Biochemist: A tryptophan sits on one strand of this site, its broad ring available to a binder. It belongs to our target, an Ig-like domain-containing protein.

The target sequence is: MLTSTTPEDLAAAGQDGTYRCWATAYPLHETSSIPLGAHDATSPRLALRWLRERTRNVTDQLDMAYAQPGRYWLRDETEHERALAYLTTSTAYQLTLHDENTRYVLVAYPPGVTS

The starting antibody Fv is: VH: QVQLPESGPRLVKPSETLSLTCSVSGESIINYNVAWTWIRQHPGKGLEWIGNIDQGSVTEYSPSLKTRLTISIDTSKNQFYLRLNSATAADTAVYYCARLKEAVNLQAQLFDYLDVWGQGTTVTVSS VL: DIVMTQSPLSLPVTPGEPASISCRSSQSLVNDKGLNYLDWYLQKPGQSPQLLIYLASNRASGVPDRFSGSGSGTYFTLKISRVEAEDVGVYYCMQTRQDPYTFGQGTKVEIK

A model of the two together, with the target as the first chain:
């Protein structure tokens, strides 16, 4: 037998159900929020793909100083593995980005979150 | 296991700058789900929130301290810092660093809570 | 600033008996979706504070189910159904509804 199940294969399999993904902007000094898109994914890997795409879109719209954390996150393979581990163990994953007057929160919410 | 030891001088003279360091161990200070927090506890009084900083250097300061207060972060050293200028006896307290966990529910409602605290360090401002 | 007022300030207890601590805020802590931005912390003797309850009623990880939180708006209660010796210390409520975040003055729980 030339192959075995790799750790990446097991992590990517996740749990059955829907991985709810969304992004929201929260302007300072306002009580309302602005939806920036949503997606229902079928696996942790597909949820992470959506998060990466949306993070890039948000980051591309930020001024250079504020864009740096999103740029680092997009290249941080260790953090992406941590995100997959969260999702496969029913733990929600999120990241927060900022500009001067707005907080952007991007979320992947796995099935079976225990809180 | 995350730990947040505080360090810095235990005695500060009036009018000088109070400077403290929080060393984050057990995880990277680059954490996209938290803010790093300073809190103090005055002798015989309750707790007072000082301010927060995140991995992108975005700060929030208590309005009562804002004009004297700088919170900064050095991700290469895994540390964040408190500087409080023009110290007075009223700044005598136990100072804590803490992790403010940031979370969201399914209705996209934001909330946070202080889930990890340092051991605290006593700073006395006196001549 | 939102003022947080705890009662009682001192609470002598007998092990095995229930205990109750209240916290009042000078402004509402509930948002338009029904979340109450009120947390409870315990500072055991010689230790740093530790989280017990977040959002008024949610127990933090590892917190025994004898601790419960309730309340909404401006009045909140922390209850211990059967006090144990390890529950002694100072209990603080904290609001995170708006800046600056503020704490109650604390309730010291000690064994009679």

Structural biologist: That is Trp22, on a surface of strands and neighbouring helices. The structures here are models, so every effect on binding is a prediction, not a measurement. Numbering runs sequentially along each chain, without an antibody scheme. Antibody residues carry VH or VL; the others are the target's.

Biochemist: What happens with VH Tyr32Val + Leu110Phe?

Structural biologist: Predicted affinity decreases sharply, and no reliable pose emerges. VH Tyr32, in CDR-H1, lies against Trp73, Glu79 and Leu95 and forms a backbone hydrogen bond with Thr96. VH Leu110, in CDR-H3, rests on Tyr26, Arg103 and Val105. Valine may be too short for the first site or phenylalanine too bulky for the second; the pair cannot tell us which.

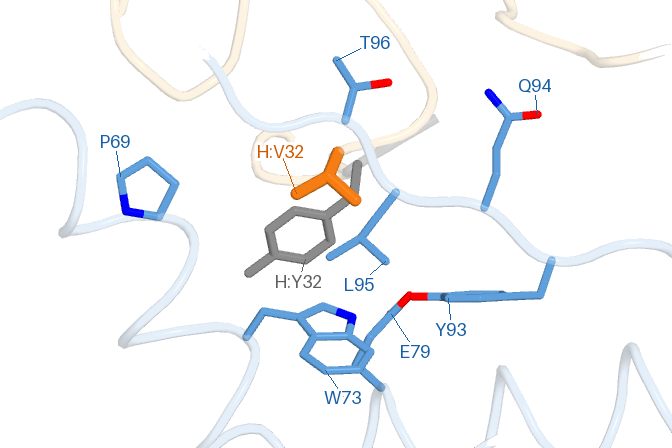
VH Tyr32Val laid onto the earlier pose near Trp73, Glu79 and Leu95, with the old side chain gray, the new one orange and target residues blue. Throughout, dashed lines are the polar contacts of just the one model drawn; the text goes by what most predictions agree on, which may be fewer bonds.

Biochemist: And VH Asn105Gln, in CDR-H3?

Structural biologist: It is far inferior by the score, again without a dependable pose. The asparagine only grazes Trp22, so contacts do not explain this. Perhaps it helps shape the loop.

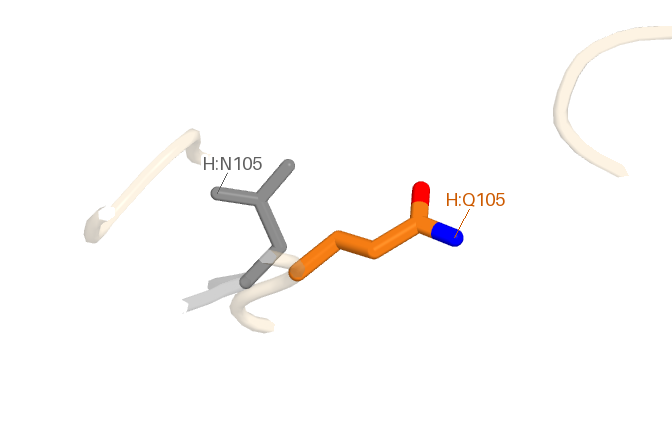
VH Asn105Gln laid onto the earlier pose, with no target residue near enough to draw.

Biochemist: How does VH Asp54Leu + Glu60Tyr fare?

Structural biologist: Predicted affinity increases, making this the running best. In CDR-H2, VH Leu54 packs against His98 where aspartate made a hydrogen bond, and VH Tyr60 reaches Leu28 where glutamate had no lasting partner. VH Val58 leaves His98, but VH Gln55 meets Pro69, while VH Val104 gains Val105 and a backbone hydrogen bond to Tyr109. This patch seems to prefer hydrophobic surface to acids, though neither mutation is isolated.

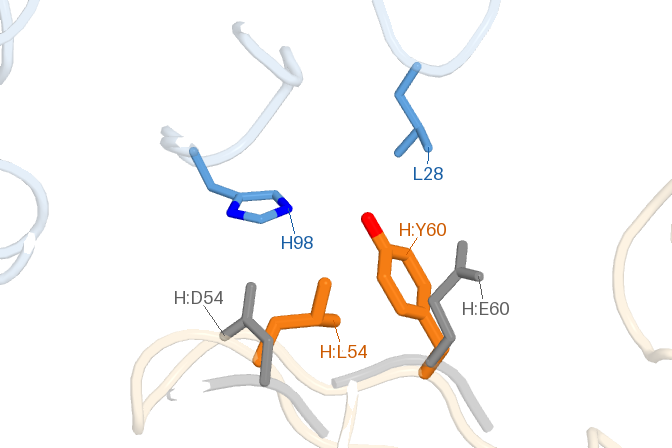
VH Asp54Leu + Glu60Tyr with target Leu28 and His98.

Biochemist: Building on that, what about VH Asn33Asp + Leu106Lys?

Structural biologist: The mutant is inferior by the score. VH Asn33 in CDR-H1 touches Gln94 and hydrogen-bonds to its backbone, and VH Leu106 in CDR-H3 covers Trp22, Tyr109 and Thr114. Neither replacement holds a contact. The pose shifts, VH Glu102 loses its hydrogen bond to Thr96, and VH Val104 parts from Val107 and Tyr109. Aspartate lacks the amide donor, and lysine is costly to bury, so either could be responsible.

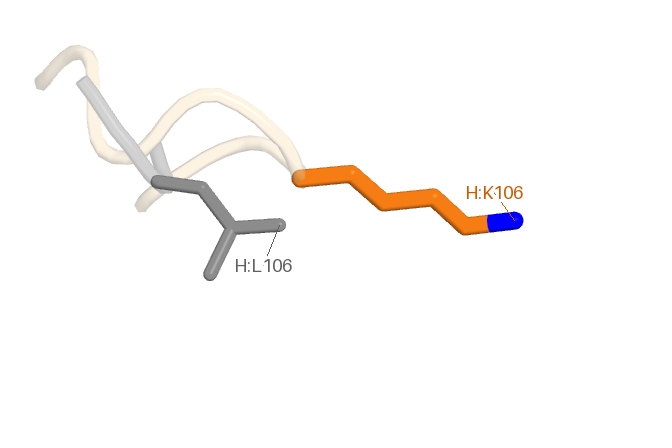
VH Leu106Lys, with the old binder laid onto the new pose and no target residue close enough to draw.

Biochemist: What does VH Tyr60Ile + Leu110Ala do?

Structural biologist: Predicted affinity decreases steeply, and the antibody docks differently. VH Tyr60 on Leu28 and VH Leu110 on Tyr26 give way to isoleucine on Pro44 and alanine against His39 and Leu46, with a backbone hydrogen bond to His39. Shrinking both side chains plausibly removes support for the original pose.

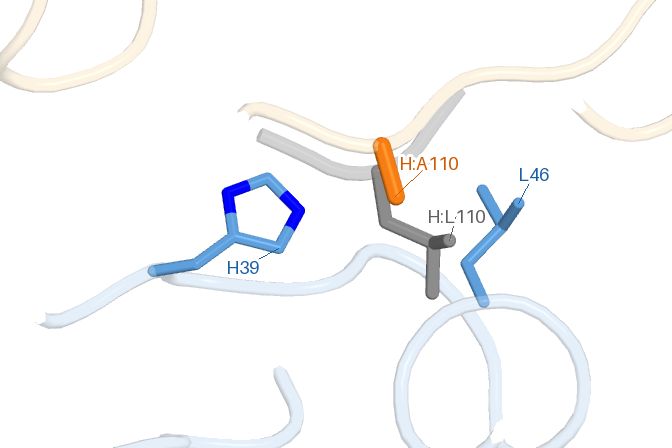
VH Leu110Ala near target His39 and Leu46, with the old binder laid onto the new pose.

Biochemist: And VH Ala103Val on its own?

Structural biologist: It is superior by the score and becomes the running best. Both residues merely brush Gln94, so the contacts offer no explanation. A beta-branched side chain might steady this stretch of CDR-H3.

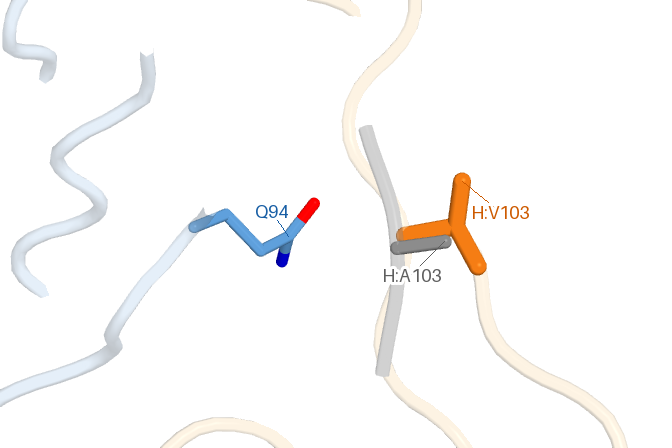
VH Ala103Val beside target Gln94.

Biochemist: What about VL Arg97Asn, in CDR-L3?

Structural biologist: Predicted affinity decreases. The arginine skims Thr31, and the shorter asparagine has no stable contact. So faint a touch is a thin explanation for the drop.

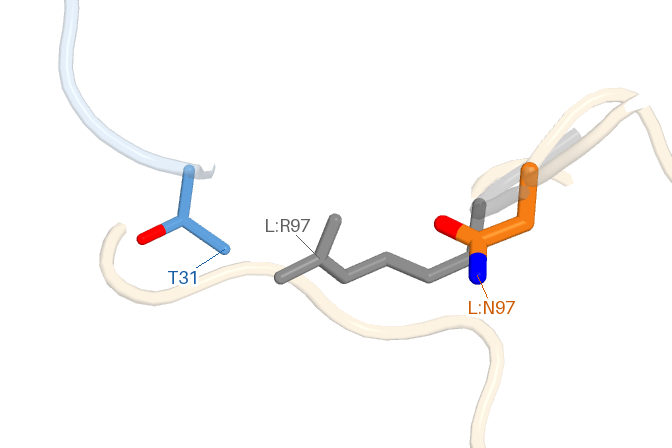
VL Arg97Asn near target Thr31.

Biochemist: How does VH Gln55His compare?

Structural biologist: It is about level by the score, so the glutamine stays. Histidine keeps this CDR-H2 position on Pro69 and adds Tyr72. VH Tyr60 also gains a hydrogen bond to His98, and VH Val104 settles against Gln94. Added contacts evidently need not bring a predicted gain.

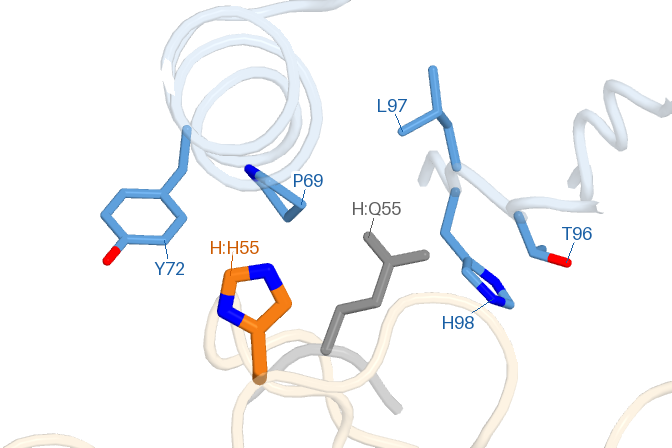
VH Gln55His with target Pro69, Tyr72 and His98.

Biochemist: And VH Leu54Ile + VL Arg97Lys?

Structural biologist: Predicted affinity is essentially unchanged, and neither mutation is kept. Isoleucine lies on His98 as leucine does, lysine loses the light touch on Thr31, and VH Asp112 gains a salt bridge with Arg103. Since lysine seems tolerated where asparagine is not, length or positive charge may matter more at VL 97 than that touch, although the accompanying mutation clouds the comparison.

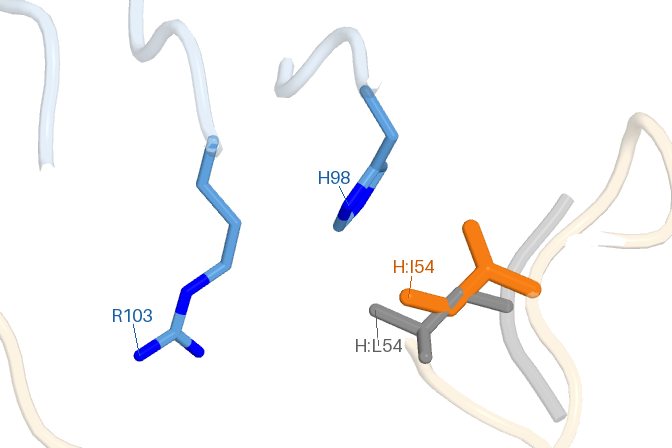
VH Leu54Ile with target His98 and Arg103.

Biochemist: What comes of VH Leu106Pro + VL Asp32Ser?

Structural biologist: This mutant is inferior by the score. Proline retains the leucine's contacts with Tyr109, Thr114 and Ser115 but gives up Trp22, and it also constrains the backbone. VL 32, in CDR-L1, has no persistent target contact either way. That makes proline the likelier cause, though it is not tested alone.

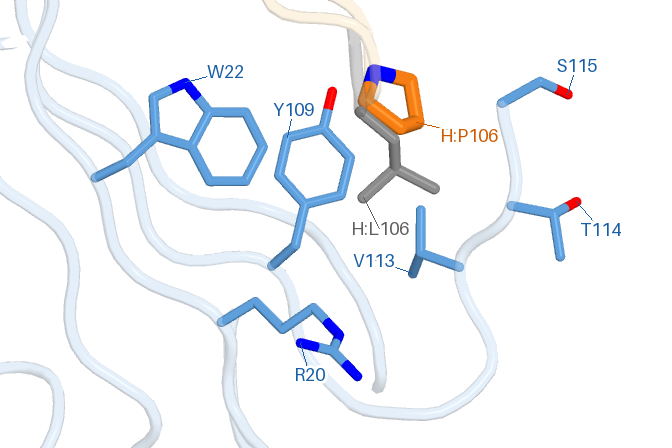
VH Leu106Pro among target Trp22, Tyr109, Thr114 and Ser115.

Biochemist: What about VH Tyr32Arg + Ala108Tyr?

Structural biologist: Predicted affinity decreases greatly, with no trustworthy pose. In the running best, VH Tyr32 has its original contacts plus a hydrogen bond to Asp76. VH Ala108, in CDR-H3, sits against Trp22 with its backbone hydrogen-bonded to Tyr26. Arginine may fit the aromatic site poorly despite the nearby acids, or tyrosine may crowd Trp22.

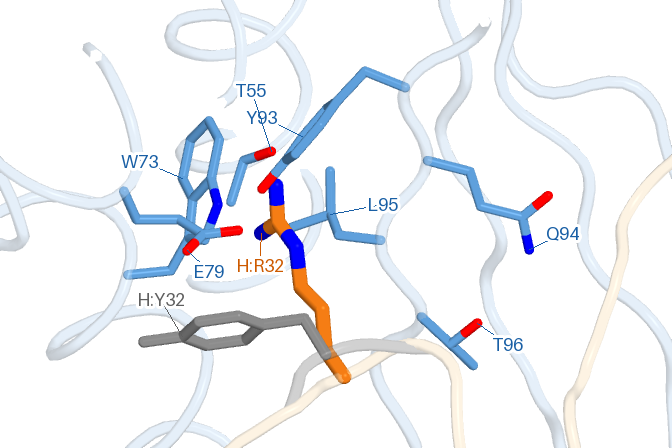
VH Tyr32Arg laid onto the earlier pose near target Trp73, Glu79 and Leu95.

Biochemist: And VH Leu54Tyr + Val58Ile?

Structural biologist: The pair is superior by the score and takes over as the running best. VH Tyr54 stays on His98, now offering an aromatic ring to the imidazole. VH Val58 touches Tyr66, whereas the longer isoleucine spans both Tyr66 and His98. Fuller packing around that histidine is a plausible reason, with credit going to the pair.

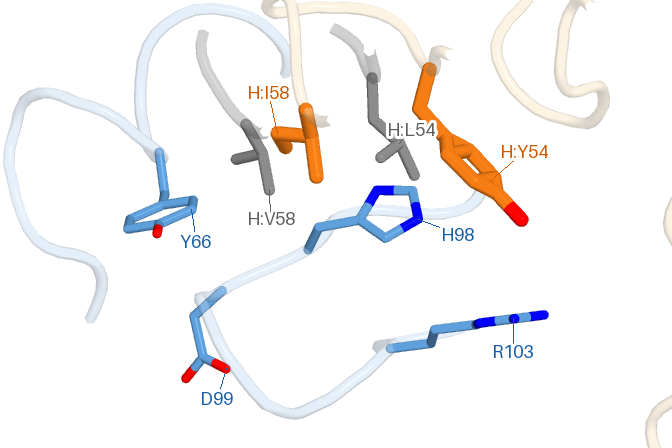
VH Leu54Tyr + Val58Ile with target Tyr66 and His98.

Biochemist: How does VH Tyr32Asp + VL Tyr54His turn out?

Structural biologist: It is far inferior by the score and yields no convincing pose. VL Tyr54 is a framework residue with no steady hold on the target. At VH 32, aspartate would remove the ring from Trp73 and Leu95 and put negative charge near Asp76 and Glu79. Every mutant replacing this tyrosine loses the pose, which suggests an anchor, although each carries another mutation.

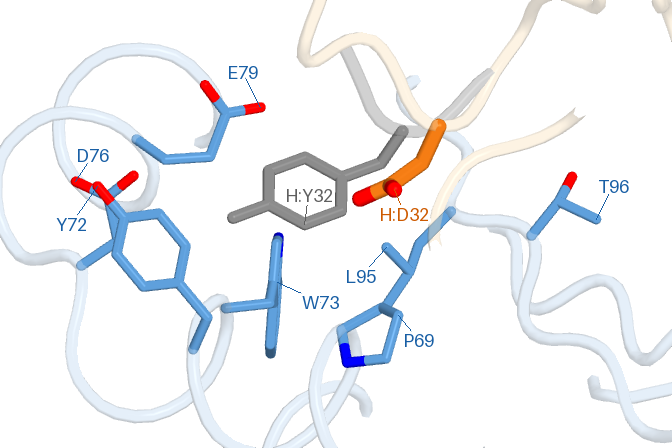
VH Tyr32Asp with target Trp73, Asp76, Glu79 and Leu95.

Biochemist: What happens with VH Tyr60Asp + Val103Ala?

Structural biologist: Predicted affinity decreases by a wide margin. Aspartate abandons the tyrosine's contact with Leu28 and finds no lasting substitute. Alanine brushes Gln94 just as valine does, but it undoes an earlier gain, so both mutations probably contribute.

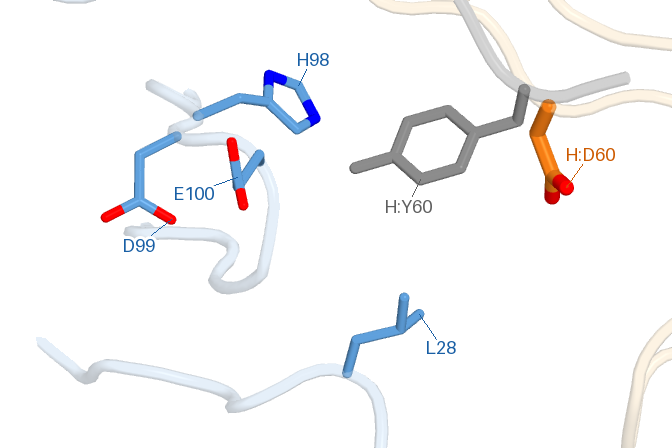
VH Tyr60Asp with target Leu28, His98, Asp99 and Glu100.

Biochemist: Which design is best overall?

Structural biologist: The one carrying VH Asp54Tyr + Val58Ile + Glu60Tyr + Ala103Val, with VL unchanged. It is far superior to the start by the score, and its interface is modelled with confidence.

Its sequence is: VH: QVQLPESGPRLVKPSETLSLTCSVSGESIINYNVAWTWIRQHPGKGLEWIGNIYQGSITYYSPSLKTRLTISIDTSKNQFYLRLNSATAADTAVYYCARLKEVVNLQAQLFDYLDVWGQGTTVTVSS VL: DIVMTQSPLSLPVTPGEPASISCRSSQSLVNDKGLNYLDWYLQKPGQSPQLLIYLASNRASGVPDRFSGSGSGTYFTLKISRVEAEDVGVYYCMQTRQDPYTFGQGTKVEIK

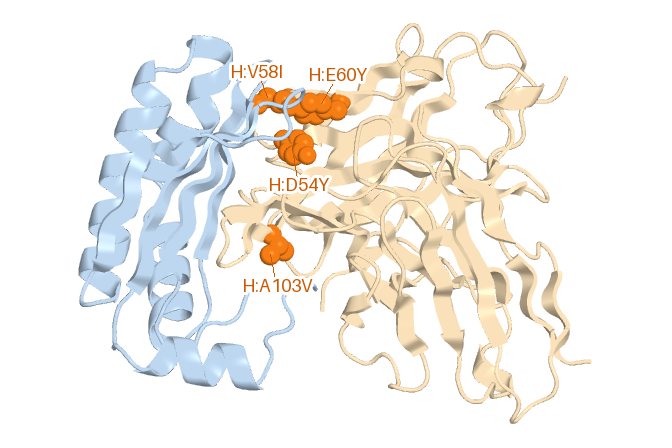
The final complex, with the target pale blue, the binder pale orange and side chains that differ from the start as orange spheres.

Biochemist: So what does this target want from a binder?

Structural biologist: The predictions favor an interface carried by VH. Keep tyrosine at VH 32, against Trp73, Glu79 and Leu95, and an amide at VH 33 beside Gln94. In CDR-H2 they favor uncharged packing: tyrosine at VH 54 and isoleucine at VH 58 around His98, and tyrosine at VH 60 on Leu28.

In CDR-H3, they favor VH Val104, Leu106 and Leu110 as hydrophobic cover for the strands, a small VH Ala108 against Trp22, and VH Val103 and Asn105 despite their slight contacts. VH Glu102 and Asp112 supply salt bridges to Arg103, and VL 97 appears to suit a long basic side chain.

Avoid replacing VH Tyr32, lengthening VH Asn105, enlarging VH Ala108, resizing VH Leu110, putting acids at VH 33, 54 or 60, or placing lysine or proline at VH 106. Most of these cautions come from paired mutations, so the share of each remains uncertain.